A glycine in the middle of a lysine- and serine-rich loop marked the binding site on the target, Protein YjdM from Gammaproteobacteria. A 69-residue minibinder lay against this loop and a nearby strand. All structures and binding effects described here are computational estimates that only experiments could confirm.

Target sequence: MHGFTLLDARTIVSLPSCPKCNSEYTYEDGSLLICPECAHEWSADAAGADASDDVKVIKDSTGNMLQDGDTVTVIKDLKVKGSSLVVKVGTKVKNIRLVDGDHDIDCKIDGIGAMKLKSEFVRKV

Starting binder sequence: QGIYYMTISEVKEYVKKAGNADLENVLKFEDEISDAYIEDNILYFKYIYGAVFEYDIENKEIKLPPLEP

Here is the predicted structure of the unmutated complex.
Amino acid sequence: MHGFTLLDARTIVSLPSCPKCNSEYTYEDGSLLICPECAHEWSADAAGADASDDVKVIKDSTGNMLQDGDTVTVIKDLKVKGSSLVVKVGTKVKNIRLVDGDHDIDCKIDGIGAMKLKSEFVRKV
Amino acid sequence: QGIYYMTISEVKEYVKKAGNADLENVLKFEDEISDAYIEDNILYFKYIYGAVFEYDIENKEIKLPPLEP
Repeated sequence: MHGFTLLDARTIVSLPSCPKCNSEYTYEDGSLLICPECAHEWSADAAGADASDDVKVIKDSTGNMLQDGDTVTVIKDLKVKGSSLVVKVGTKVKNIRLVDGDHDIDCKIDGIGAMKLKSEFVRKV
Repeated sequence: QGIYYMTISEVKEYVKKAGNADLENVLKFEDEISDAYIEDNILYFKYIYGAVFEYDIENKEIKLPPLEP
């Protein structure tokens, strides 16, 4: 029985590590990559560069991807629950931070304060 | 130590002394404020319809309650 170790083979292709648990034991089955450690499955369709990792893709109201540090504009009046205060349409919001949860944008607006926004109600500048 | 309750008059004096524009915006709706108090260096403003604003005295940052939507 010949031992095929990685040392006696050309470095052909190393499969990406599991995005969930960082296991190096990932293997390919058809068009899928599978981690035996956590049973995570993801597509190999993008040549092993599937963007379906643990980080949720957050898009603005027009489908543009958002990133930390982006500037956005509010696309409709947003009421502060339990108050008469309103964040008006057209309010510019700089240096946003993406967070987990229903309101996925954490930000601070000068003259108003710190708040969380929903990405579906902003537009990337 | 504990909770220090404030009248609206005391809140206005504090806000004027602090010189913070964010606090001044909260004060614009003072008729809607039902309670104000300080606990653990945070000034809370409670509104009659349930909103609670938090002002971090040390960092001079006000946090708004959830937006709707």

Each candidate was compared with its parent, the best design up to that point. The first carried I62L in the binder's fourth strand, where Ile62 formed a backbone hydrogen bond with target Ala114. Predicted affinity increased greatly, and this candidate became the parent. Leu62 kept the bond, and binder Asp22 gained contact with target Gly113. Moving the side-chain branch away from the backbone may have eased the fit, although the contacts hardly explain so large an effect.

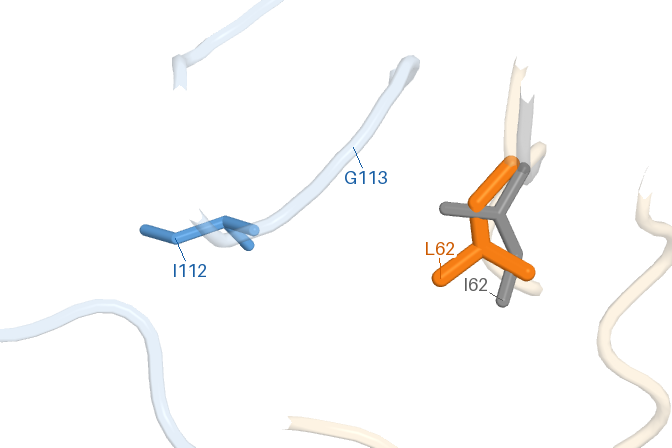
I62L is shown with target Ile112 and Gly113, with the old side chain in gray, the new one in orange and target residues in blue. These views use one predicted model apiece and draw its polar contacts as dashes; some don't hold up in repeat predictions, and the text doesn't count them.

In the binder's tail, E68Q replaced a glutamate that paired with the backbone of target Lys79 and formed a salt bridge with target Lys81. The candidate scored level with the parent and was set aside. Gln68 retained only the backbone bond, suggesting that the salt bridge contributed little.

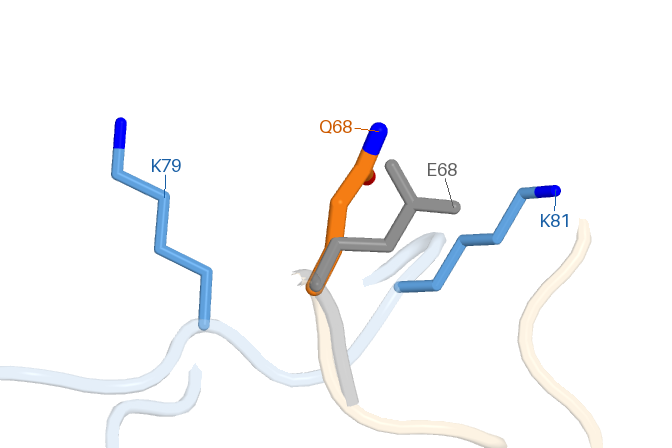
E68Q is shown beside target Lys79 and Lys81.

The next candidate combined E61W with E68D. Binder Glu61 had rested on target Lys108 and Ala114, pairing its charge with the lysine, as Glu68 did with target Lys81. Predicted affinity was essentially unchanged, and the parent stayed. Trp61 still touched Lys108, but both salt bridges disappeared, while the backbone of binder Pro69 gained a hydrogen bond to target His103. The bridges were either dispensable or compensated for.

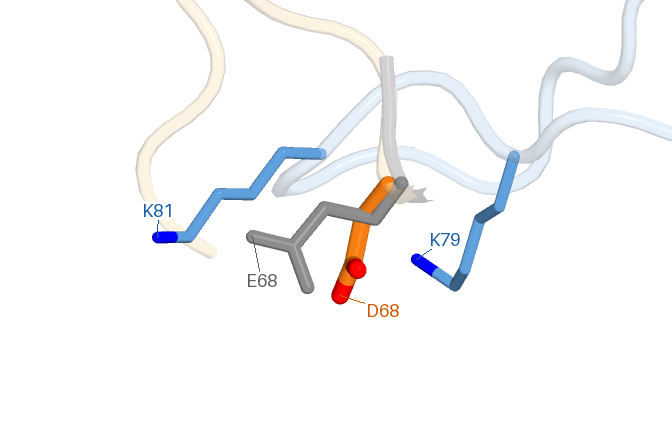
E68D appears with target Lys79 and Lys81.

A51S added a hydroxyl in the binder's third strand, where Ala51 sat against target Gly82 and Ser83 and shared a backbone hydrogen bond with the glycine. The change was computed to be strongly unfavorable. Ser51 bonded to Gly82, but the backbone pairing and the Ser83 contact were lost. The hydroxyl probably competed with the main chain in this tight spot.

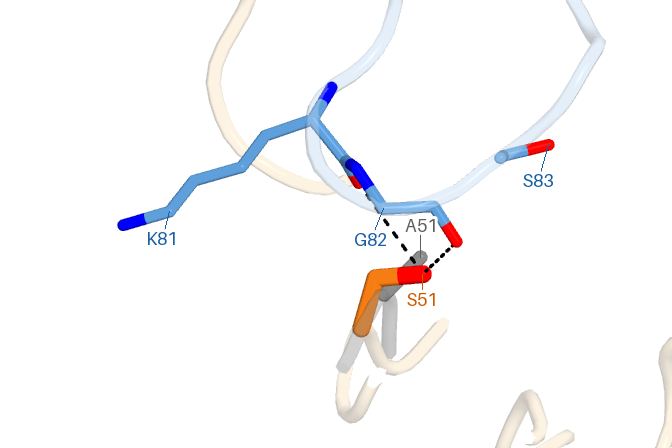
A51S is shown against target Lys81, Gly82 and Ser83.

L62F placed an aromatic ring at the binder position paired with target Ala114. This candidate ranked far worse than the parent. No reliable bound arrangement was obtained, so crowding by the ring is only a possible explanation.

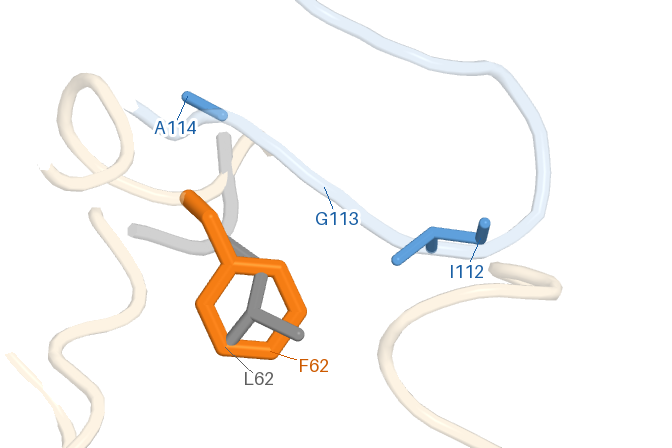
L62F is overlaid on the parent's pose near target Ile112, Gly113 and Ala114.

Y49G and E68D were made together, removing a binder loop tyrosine that lay on target Gly82 and shortening the glutamate bridged to target Lys81. The pair was predicted to boost binding, and both changes were carried forward. Gly49 only grazed Gly82, Asp68 touched Lys81 without a salt bridge, and binder Pro69 bonded to target His103. Glycine may have relaxed the binder loop, but neither change was tested alone.

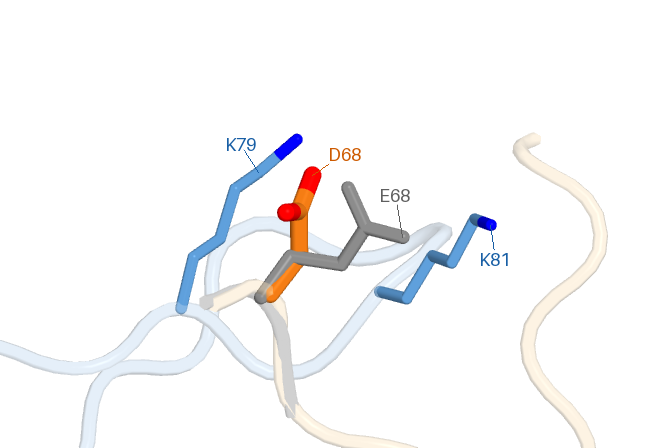
E68D, one change of the pair, is shown with target Lys79 and Lys81.

G49T then put a branched, polar side chain on that binder glycine at the edge of target Gly82. Predicted affinity decreased sharply. Thr49 hydrogen-bonded to the Gly82 backbone, but binder Glu32 lost its bonds to target Ser84, and binder Tyr47 left target Ser83. The new bond apparently came at the expense of the fit along the rest of the target loop.

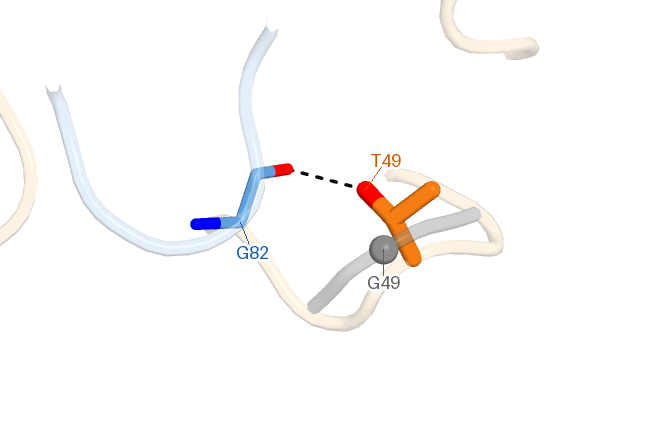
G49T is shown next to target Gly82.

In the binder's second strand, Y47F removed the hydroxyl from a ring that contacted target Ser83 and Leu85. The candidate scored above the parent and replaced it. Phe47 kept only the Ser83 contact, binder Glu32 settled against target Ser84, and binder Asp68 drew away from target Lys81. The plain ring may have let the target's serines seat more closely.

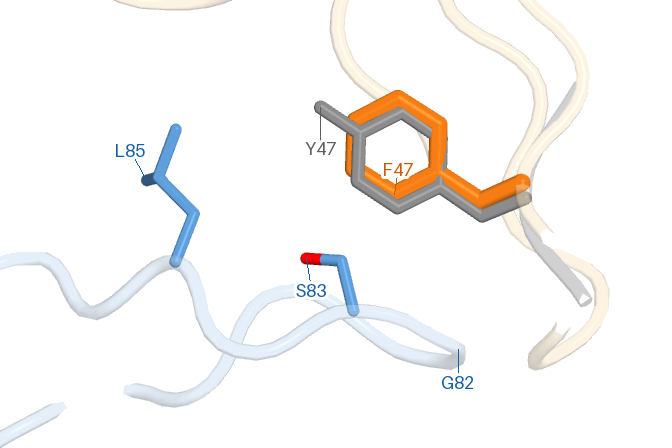
Y47F appears with target Gly82, Ser83 and Leu85.

E32N shortened and neutralized a glutamate in the binder's second helix that hydrogen-bonded to both the backbone and side chain of target Ser84. The change was predicted to diminish binding greatly. Asn32 made no lasting target contact, and binder Phe29 also lost touch with Ser84. Holding this serine likely required the reach of glutamate, its charge, or both.

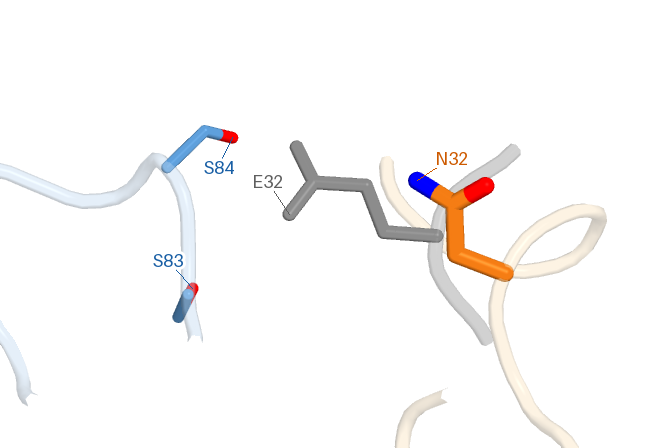
E32N is shown near target Ser83 and Ser84.

Another candidate paired D22L with F53P. Binder Asp22 had bonded to the backbone of target Gly111 and Ile112, while binder Phe53 covered target Val80 and Leu85. It scored far below the parent. Leu22 stayed in contact without the hydrogen bonds, and Pro53 merely brushed Leu85. Lost polar bonds, lost hydrophobic cover and distortion of the strand by proline could each have contributed.

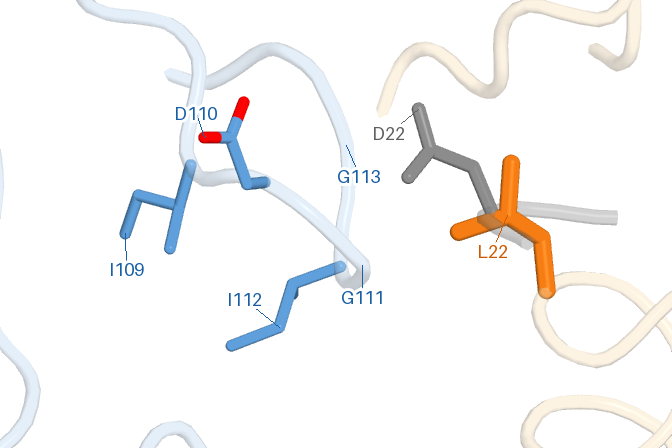
D22L is shown along the target segment from Ile109 to Gly113.

F47A and E61Q removed the binder ring lying on target Ser83 and neutralized the glutamate beside target Ala114. Together they were computed to be highly unfavorable. Gln61 preserved its contact, whereas Ala47 scarcely reached target Gly82 and binder Glu32 disengaged from target Ser84. This pattern points toward the missing ring, although the changes were not separated.

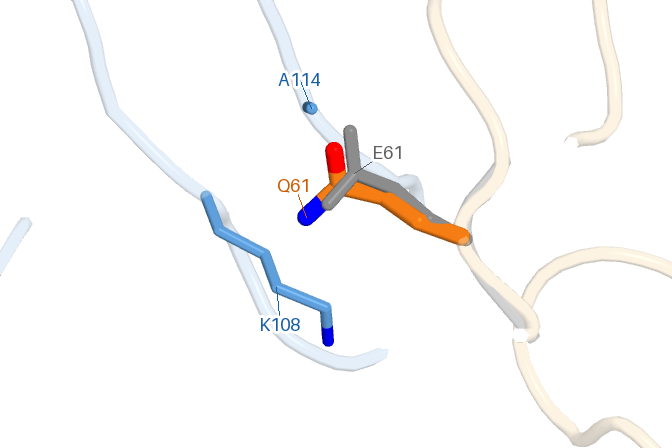
E61Q appears with target Lys108 and Ala114.

P65F exchanged a proline in the binder's tail, which rested on target Val80, for a larger hydrophobic residue. Predicted affinity decreased steeply. The complex could not be modelled with confidence, leaving no contacts to interpret, but proline's rigidity may have helped shape the tail.

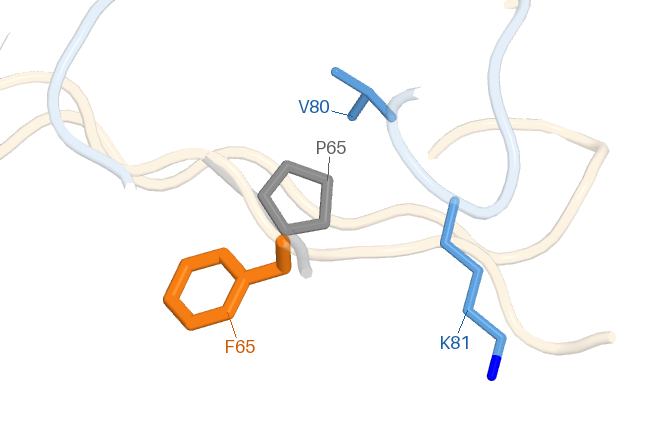
P65F is superimposed on the parent's pose beside target Val80 and Lys81.

In the binder's second helix, A21V enlarged an alanine that made only glancing contact with target Gly111. The candidate ranked worse than the parent. Val21 was just as peripheral, so the contacts offer no explanation; valine's lower preference for helices is one possibility.

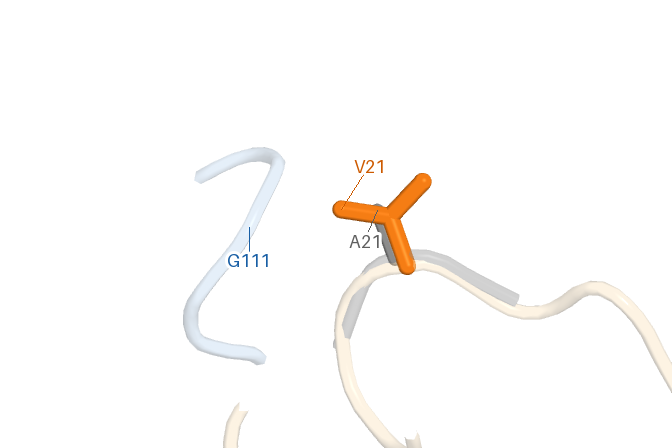
A21V is shown near target Gly111.

L64Y and P69D altered both ends of the binder's tail. Leu64 had lain against target Ile112, Gly113 and Met115, and Pro69 against target Leu78 and Phe121. The combination was predicted to diminish binding. Tyr64 additionally reached target Val80 and Leu85, and Asp69 formed a salt bridge with target Lys118. However, hydrogen bonds from binder Asn25 to target Gly111 and from binder Leu67 to target His103 were lost, suggesting that the added contacts disturbed the surrounding fit.

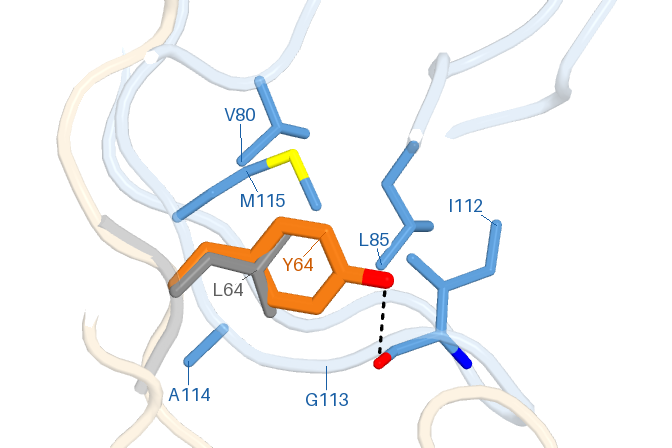
L64Y is shown among target Val80, Leu85 and Ile112 through Met115.

F29I replaced a ring on the binder's second helix that spanned target Ser84 and Leu85. This candidate scored below the parent. Ile29 reached only Leu85, and binder Asp31 took over the Ser84 bonds from Glu32. The flat ring probably helped align the helix with the target loop.

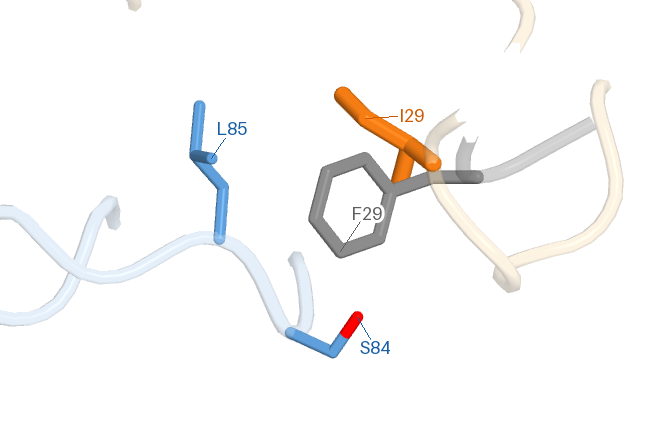
F29I appears beside target Ser84 and Leu85.

F47G removed the binder side chain resting on target Ser83. The change was computed to be strongly unfavorable. Gly47 had no persistent contact, and binder Phe29 and Glu32 lost their packing and hydrogen bonds, respectively, with target Ser84. New contacts from binder Val26 and Glu30 evidently did not compensate. As in the alanine candidate, the ring seemed to have supported its neighbors' hold on the loop.

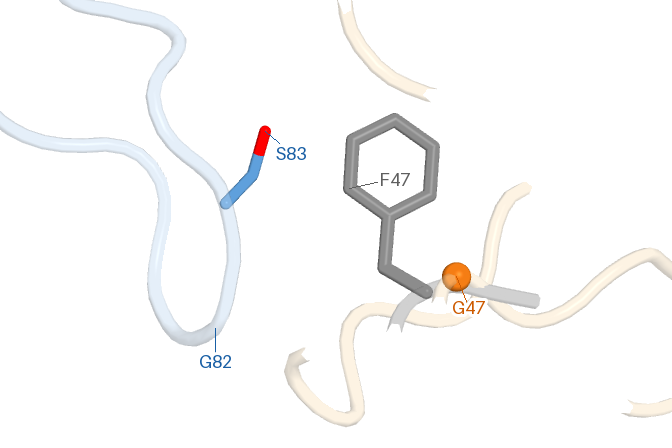
F47G is shown with target Gly82 and Ser83.

D22Y and E61W introduced aromatic residues in place of the binder aspartate bonded to target Gly111 and Ile112 and the glutamate touching target Ala114. The candidate ranked far worse than the parent. Tyr22 kept the packing but not the hydrogen bonds, and Trp61 contacted target Lys108 as well as Ala114. Because E61W had appeared in a neutral pair, losing the aspartate is the likelier cause, though it was not isolated.

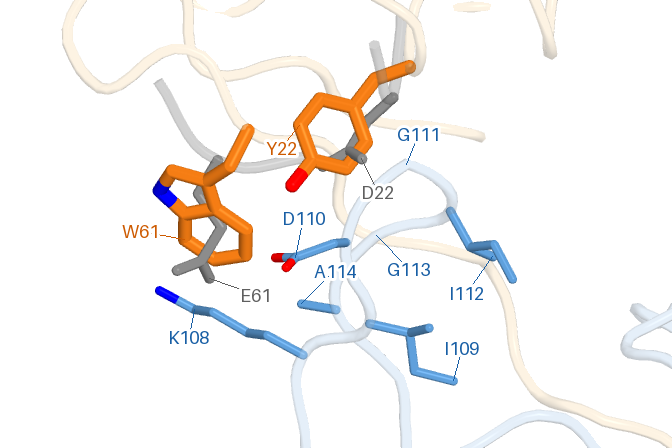
D22Y and E61W are shown along the target segment from Lys108 to Ala114.

The best design overall carried I62L, Y49G, E68D and Y47F. Its predicted affinity was far above that of the starting binder, and its interface was modelled with confidence.

Final binder sequence: QGIYYMTISEVKEYVKKAGNADLENVLKFEDEISDAYIEDNILYFKFIGGAVFEYDIENKELKLPPLDP

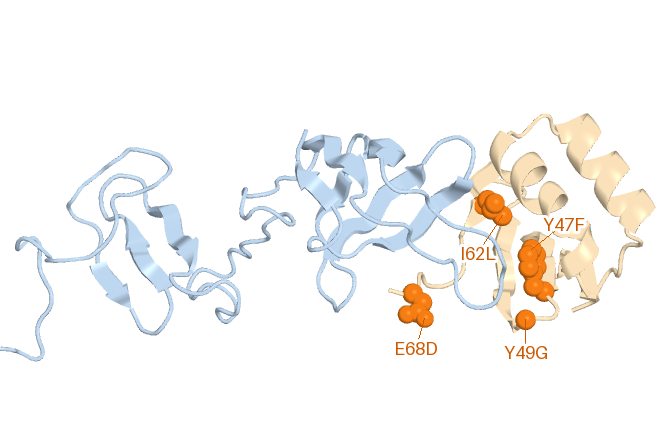
The whole final complex is shown with the target in pale blue, the binder in pale orange and side chains that differ from the start as orange spheres.

At the target loop from Gly82 to Leu85, the predictions favored a binder with glutamate at position 32 to hydrogen-bond target Ser84, supported by phenylalanines at 29 and 47 and a small, nonpolar alanine at 51. Glycine at binder position 49 was favored together with aspartate at 68. Along target Gly111 to Met115, the preferred binder residues were leucine at 62 and, on evidence from paired changes only, aspartate at 22 and leucine at 64. Binder Phe53 and Pro65 covered target Val80, while the rest of the tail supplied backbone bonds and hydrophobic contacts.

The predictions disfavored removing the rings at binder positions 29 and 47, placing threonine at 49 or serine at 51, and adding bulk at 21, 62 or 65. Salt bridges to the target's lysines appeared to offer little. Overall, they favored closely fitting side chains that preserved hydrogen bonds to the target's exposed backbone.